Side-chain changes in a minibinder against a DUF4232 domain-containing protein

The target was a DUF4232 domain-containing protein from Mycobacteriaceae.

Target sequence: MFAFLVAGLLVAACHGVDREKSSSPNAQQQAVVGVVLRTAQPQYPRGTAPKLDMVLHNNGTTTCKLPTSPVGSVDVVSVTRDAEAVVGKAGNATYYGGIGDVVNRSLKDVPPDAETTVPLDIKALANSPAVLVVSRPTGAGDANLTSWKLDPPGKYKVTARLAPVVGTAETCVTPSALAAVEFEVTP

Starting binder sequence: SDEDDDENTRRKTIEYDGKSYRVTVTRTGKNESDIEVKNLSPPEDPDLEQLIDMAIIIFDLFDFD

All structures and binding effects described here came from calculation, and none was measured.

Step 1 applied p.Glu32Asn + p.Asp34Met to the starting design, which served as the first reference, and the result was a poorer predicted binder. Both mutations removed a negative charge from the binder's fourth strand. Neither design could be placed reliably on the target, so contacts could not explain the loss, and it could not be assigned to either mutation alone. The pair was dropped.

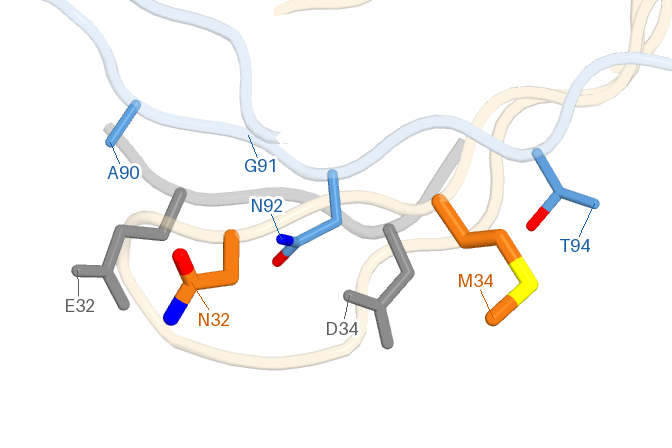
Binder mutations p.Glu32Asn + p.Asp34Met, with old side chains in gray and new ones in orange, beside target Ala90, Gly91, Asn92 and Thr94 in blue. Dashes in these pictures mark polar contacts in a single prediction; the text counts only contacts that most of the models share.

In step 2, p.Asn31Val was disfavored by the calculation. It exchanged a polar amide for a branched hydrophobic side chain in the binder loop leading into the fourth strand. Asparagine often suits turns better than valine does, but with the binding arrangement uncertain before and after, that was only a possible reason. Asn31 stayed.

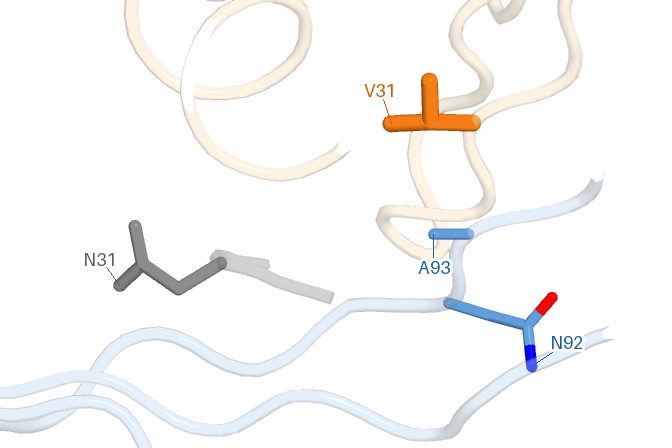
Binder mutation p.Asn31Val near target Asn92 and Ala93, with the old binder overlaid on the new pose.

Step 3 tried p.Glu49Leu, and the predicted effect was about neutral. Replacing an acid with a hydrophobic residue early in the binder's helix left the complex as poorly defined as before. The reference did not change.

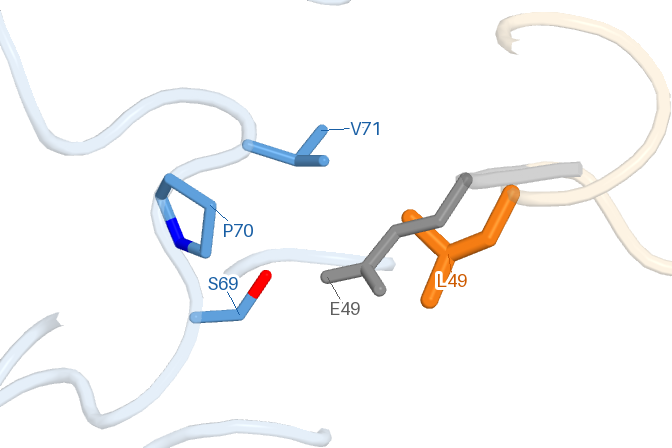
Binder mutation p.Glu49Leu with target Ser69, Pro70 and Val71.

With p.Asp60Phe, step 4 came out roughly level with the reference by the score. Farther along the binder's helix, a small acid became a large aromatic ring. Even this substantial change in chemistry produced no dependable placement on the target, and it was not kept.

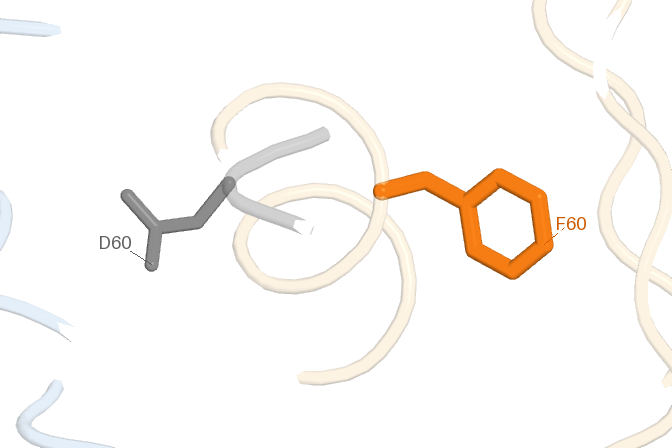
Binder mutation p.Asp60Phe, with the old binder overlaid on the new pose and no target residue near enough to draw.

Step 5 combined p.Glu36Gln + p.Leu61Thr, which the calculation neither clearly favored nor disfavored. One mutation neutralized a charge on the binder's fourth strand, and the other made a helix position smaller and more polar. There were still no trustworthy contacts to compare, and both were set aside.

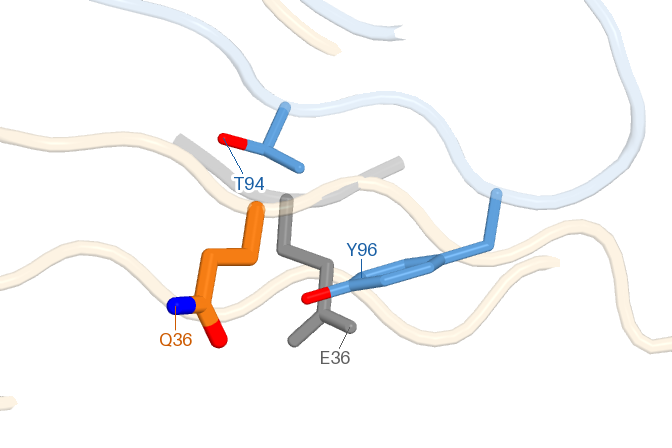
Binder mutation p.Glu36Gln with target Thr94 and Tyr96.

Step 6 made p.Glu32Ile, and its predicted effect was negative. Isoleucine generally suits strands, but that tendency brought no net benefit here. Both variants lacking binder Glu32 had now fared worse, suggesting some value in the glutamate, although the unresolved binding mode gave no indication of why. Glu32 was retained.

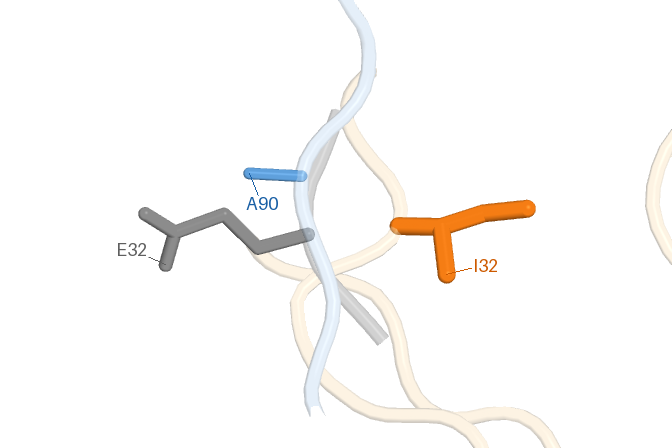
Binder mutation p.Glu32Ile beside target Ala90.

The step 7 variant, p.Ile35Val, was expected to be a weaker binder. The mutation shortened a hydrophobic side chain on the binder's fourth strand by a single carbon. Poorer packing was a plausible cause, but neither model of the complex was certain enough to show it. The starting design remained the reference.

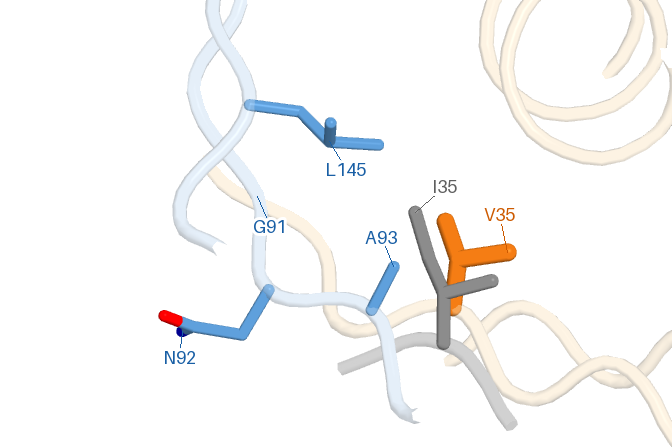
Binder mutation p.Ile35Val with target Gly91, Asn92, Ala93 and Leu145.

In step 8, p.Glu49Pro + p.Leu61Phe left predicted binding about the same. A proline near the beginning of the binder's helix and an aromatic ring toward its far end did not together settle where the binder sat. Neither was carried forward.

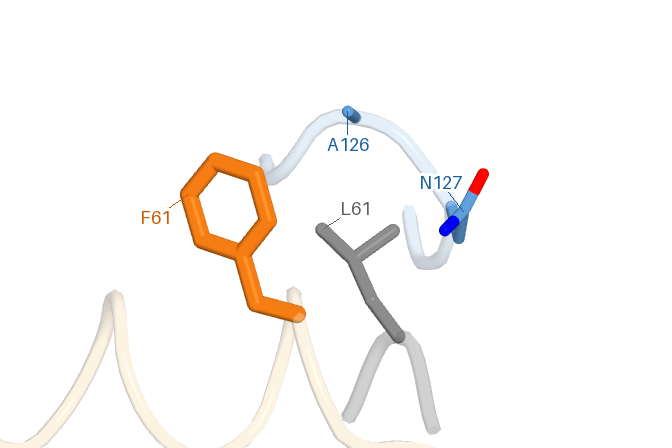
Binder mutation p.Leu61Phe with target Ala126 and Asn127.

Step 9 introduced p.Ile56Pro and gave a far better predicted binder. Where the reference had lacked a credible placement, this variant had a well-defined one, with Pro56 of the binder's helix resting against target Lys123, Ala124, Leu125 and Val131. Proline is usually costly within a helix, because it restricts the backbone and lacks the amide hydrogen needed for helical hydrogen bonding. Here its compact ring may have fitted the largely nonpolar patch better than isoleucine, or it may have reshaped the helix to suit the target. This variant became the reference.

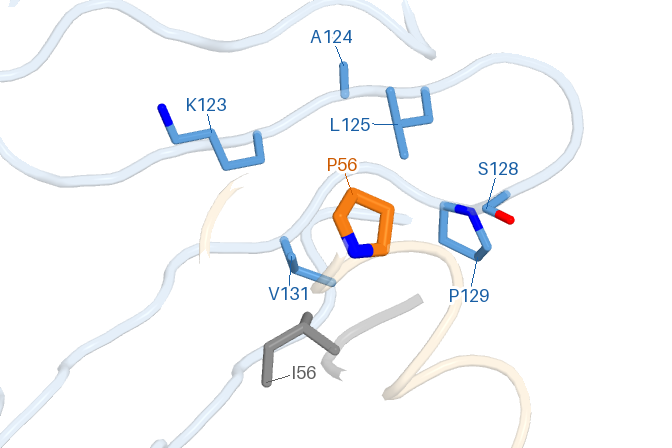
Binder mutation p.Ile56Pro near target Lys123, Ala124, Leu125 and Val131, with the old binder overlaid on the new pose.

Step 10, p.Leu51Lys, was inferior to the new reference by the score. In the binder's helix, Leu51 had lain against target Tyr95, whereas the lysine only grazed target Gly98, and the binder as a whole sat differently. A charged, flexible side chain was probably a poor substitute for leucine against the aromatic ring. Leu51 was kept.

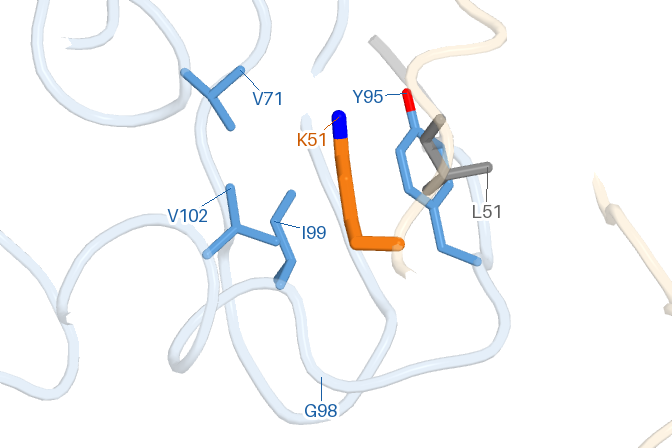
Binder mutation p.Leu51Lys near target Val71, Tyr95, Gly98, Ile99 and Val102, with the old binder overlaid on the new pose.

For p.Glu44Ile + p.Asp45Ile in step 11, the predicted effect was negative. In this binder loop, Glu44 had leaned on target Tyr96 and Asp45 had brushed it, but neither isoleucine held a consistent contact with the target. A salt bridge between binder Asp63 and target Lys149 also disappeared. The added hydrophobic surface apparently found nothing to cover, though the two mutations' shares in the loss could not be separated. Both were discarded.

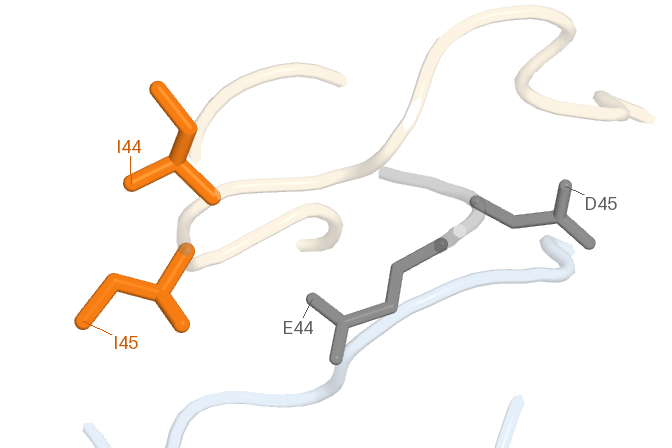
Binder mutations p.Glu44Ile + p.Asp45Ile, with the old binder overlaid on the new pose and no target residue within drawing range.

Step 12 tested p.Asp45Gln, which was favored by the calculation. In place of the aspartate's glancing contact with target Tyr96, the glutamine formed a hydrogen bond to target Thr94, perhaps helped by its longer reach and its ability to both donate and accept such bonds. Packing shifted elsewhere too. Binder Leu51 now met target Ala93, binder Ala55 met target Leu145, and binder Pro56 traded target Ala124 for Val133. Meanwhile, binder Glu44 and Ile52 lost touch with target Tyr96 and Asp121, respectively. The gain may therefore have reflected the seating of the helix as well as the new bond. Gln45 joined Pro56 in the reference.

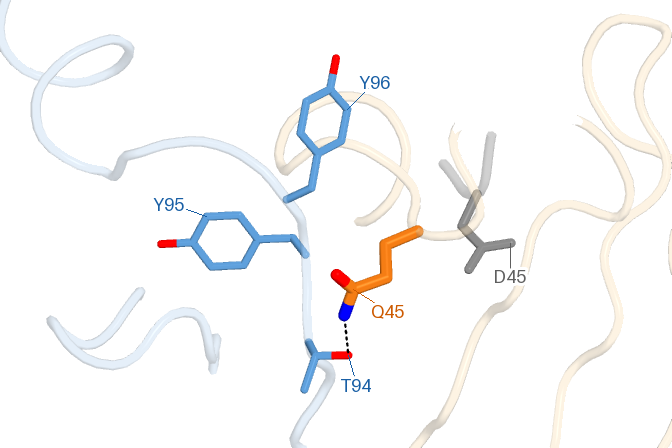
Binder mutation p.Asp45Gln with target Thr94, Tyr95 and Tyr96.

With p.Ile52His, the step 13 design was expected to be a stronger binder. Ile52, in the binder's helix, had contacted target Val71 and Ser135. Histidine kept those neighbors, extended to target Asp121, Val133 and Val134, and formed hydrogen bonds with Asp121 and Ser135. This site mixes valines with polar groups, so it probably suited a ring that could both pack and hydrogen-bond. Binder Glu49 also gained contact with target Val71.

The improvement came despite some apparent costs. Binder Asp53 sat close to the similarly charged target Asp121, binder Ile35 and Leu51 parted from target Ala93, and binder Pro56 parted from target Val131. His52 was carried forward.

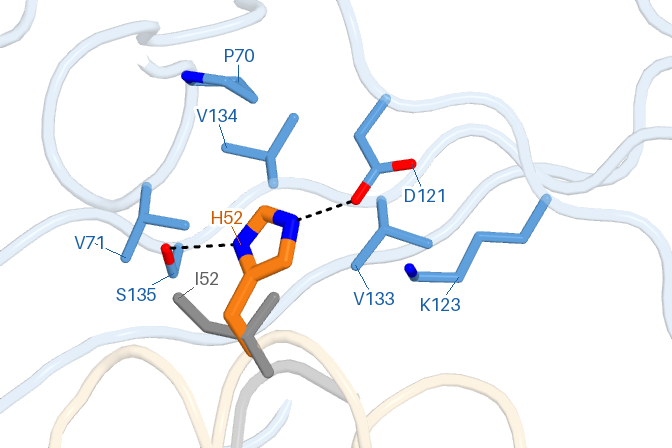
Binder mutation p.Ile52His among target Val71, Asp121, Val133, Val134 and Ser135.

In step 14, p.Leu48Phe yielded a poorer predicted binder. At the start of the binder's helix, Leu48 had touched target Val71, Tyr95, Val102 and Pro137. Phenylalanine gave up Pro137 but added target Gly72, Ile99, Ser135 and Ala143, and its backbone made a hydrogen bond to Tyr95. Binder Leu51 also regained target Ala93. However, a main-chain hydrogen bond between binder Pro46 and target Tyr96 was lost. The contacts did not clearly explain the result, which showed that touching more of the target was no guarantee of improvement. The reference stood.

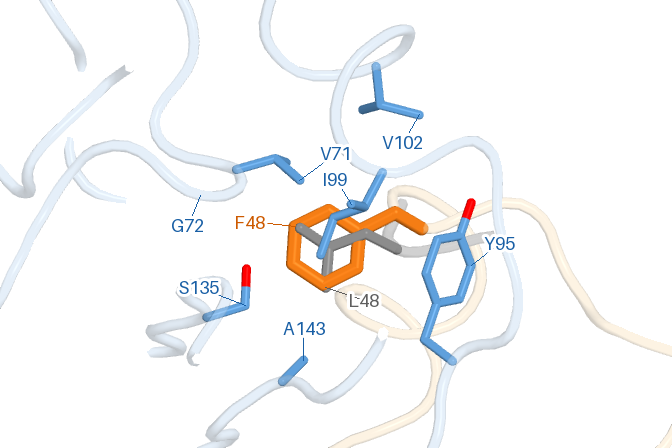
Binder mutation p.Leu48Phe among target Val71, Gly72, Tyr95, Ile99, Val102, Ser135 and Ala143.

Step 15 paired p.Gln45Met + p.Leu48Trp, and the variant was superior by the score. Binder Gln45, which in the current reference lay against target Tyr96, gave way to a methionine with only marginal contact to target Tyr96 and Arg105. Compared with leucine, binder Trp48 left target Val71 and Pro137, kept Tyr95 and Val102, and reached Ala93, Gly98, Ile99, Asp142 and Ala143. It also formed a hydrogen bond to the backbone of target Gly97, something the side chains of leucine and phenylalanine cannot do.

Along the binder's fourth strand, Ile35 and Val37 gained main-chain hydrogen bonds with target Thr94, and Ile35 returned to target Ala93. Binder Glu49 and Leu51 lost their respective contacts with target Val71 and Leu145. The bond between binder Pro46 and target Tyr96 vanished just as it had with phenylalanine, so losing it was not decisive in itself. The contacts pointed toward tryptophan, but this step alone could not divide the credit. Both mutations entered the reference.

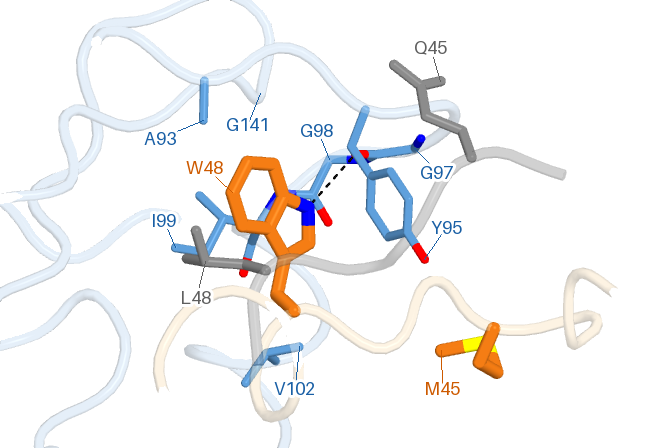
Binder mutations p.Gln45Met + p.Leu48Trp with target Ala93, Tyr95, Gly97, Gly98, Ile99 and Val102.

Step 16 made p.Trp48Leu while retaining Met45, and the calculation disfavored it. Leucine reached only target Val71, Tyr95 and Pro137, with no hydrogen bond to Gly97. Binder Met45 settled against target Thr94, Tyr95 and Tyr96, but binder Ile35 and Val37 lost their main-chain bonds with Thr94, and Ile35 again left target Ala93. This comparison isolated position 48 and showed that tryptophan mattered in this background, possibly because it both filled its own site and supported the neighboring strand pairing. Trp48 stayed.

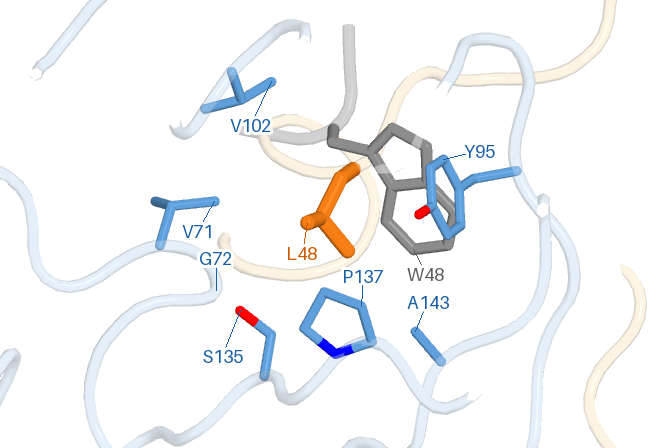
Binder mutation p.Trp48Leu with target Val71, Tyr95, Val102, Pro137 and Ala143.

Step 17 applied p.His52Ile, with a strongly negative predicted effect. The isoleucine contacted just target Val71 and Ser135, giving up the packing against Asp121, Val133 and Val134 and the hydrogen bonds to Asp121 and Ser135. Binder Pro56 picked up target Lys123, while binder Phe59 lost target Thr146. Together with step 13, this supported the inference that a purely hydrophobic side chain left the site's polar groups poorly partnered. His52 was retained.

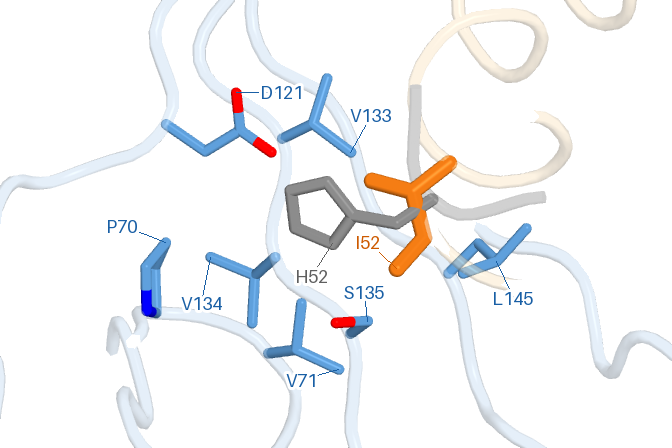
Binder mutation p.His52Ile among target Val71, Asp121, Val133, Val134 and Ser135.

In step 18, p.Phe59Glu produced a design expected to be a far weaker binder. Phe59 of the binder's helix had covered two stretches of target strand, Lys89, Ala90 and Gly91 on one side and Leu145, Thr146 and Ser147 on the other. With glutamate there, the binder could no longer be positioned with any certainty. The small alanine and glycine probably left room for a broad ring to lie flat, whereas a carboxylate would be costly to remove from water, even near a lysine. The mutation was rejected.

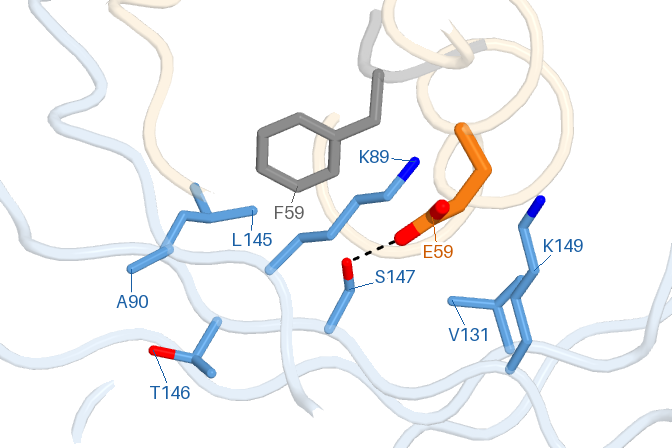
Binder mutation p.Phe59Glu with target Lys89, Ala90, Leu145, Thr146, Ser147 and Lys149.

The best design overall was the reference established in step 15. It differed from the start by p.Asp45Met + p.Leu48Trp + p.Ile52His + p.Ile56Pro and was a far better predicted binder, with a confidently modelled interface.

Final binder sequence: SDEDDDENTRRKTIEYDGKSYRVTVTRTGKNESDIEVKNLSPPEMPDWEQLHDMAPIIFDLFDFD

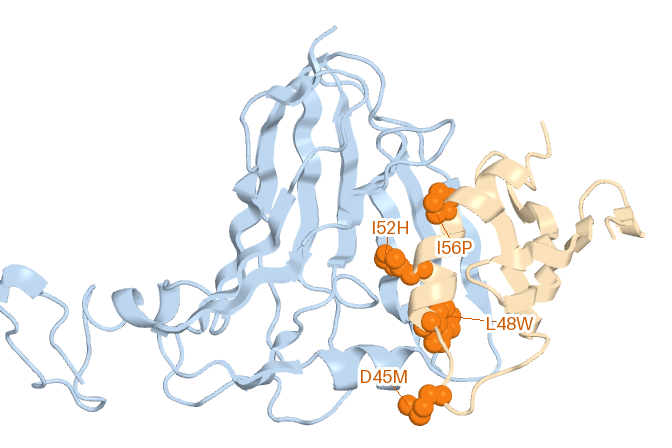
The whole final complex, with the target in pale blue, the binder in pale orange and the side chains that differ from the start as orange spheres.

Against this target, the predictions favored a binder that combined a paired strand with a closely fitted helix face. Binder Asn31, Ser33, Ile35 and Val37 made main-chain hydrogen bonds along target Ala90, Asn92 and Thr94, while binder Asn39, Pro42, Pro43, Pro46 and Asp47 gathered around target Tyr95 and Tyr96. On the binder's helix, the preferred side chains were a large, hydrogen-bonding tryptophan at 48, a hydrophobic leucine at 51 against target Tyr95, a histidine at 52 to partner target Asp121 and Ser135, a compact proline at 56 against target Leu125, Val131 and Val133, and an aromatic phenylalanine at 59. Binder Glu49, Asp53 and Asp60 formed modelled salt bridges with target Arg105, Lys123 and Lys149, respectively, although none of these positions was varied once the complex was well defined. At binder position 45, glutamine was preferred to aspartate, while methionine had no demonstrated benefit of its own.

The predictions argued against placing lysine at binder position 51 or glutamate at 59, using isoleucine at 52 or 56, substituting leucine or phenylalanine at 48, and putting isoleucines at both 44 and 45. They also disfavored the changes tried at 31, 32, 34 and 35, though on the less certain evidence of poorly defined complexes, and at 34 only as part of a pair. Overall, they favored side chains that matched both the shape and the hydrogen-bonding groups of each target site over those that merely added hydrophobic bulk.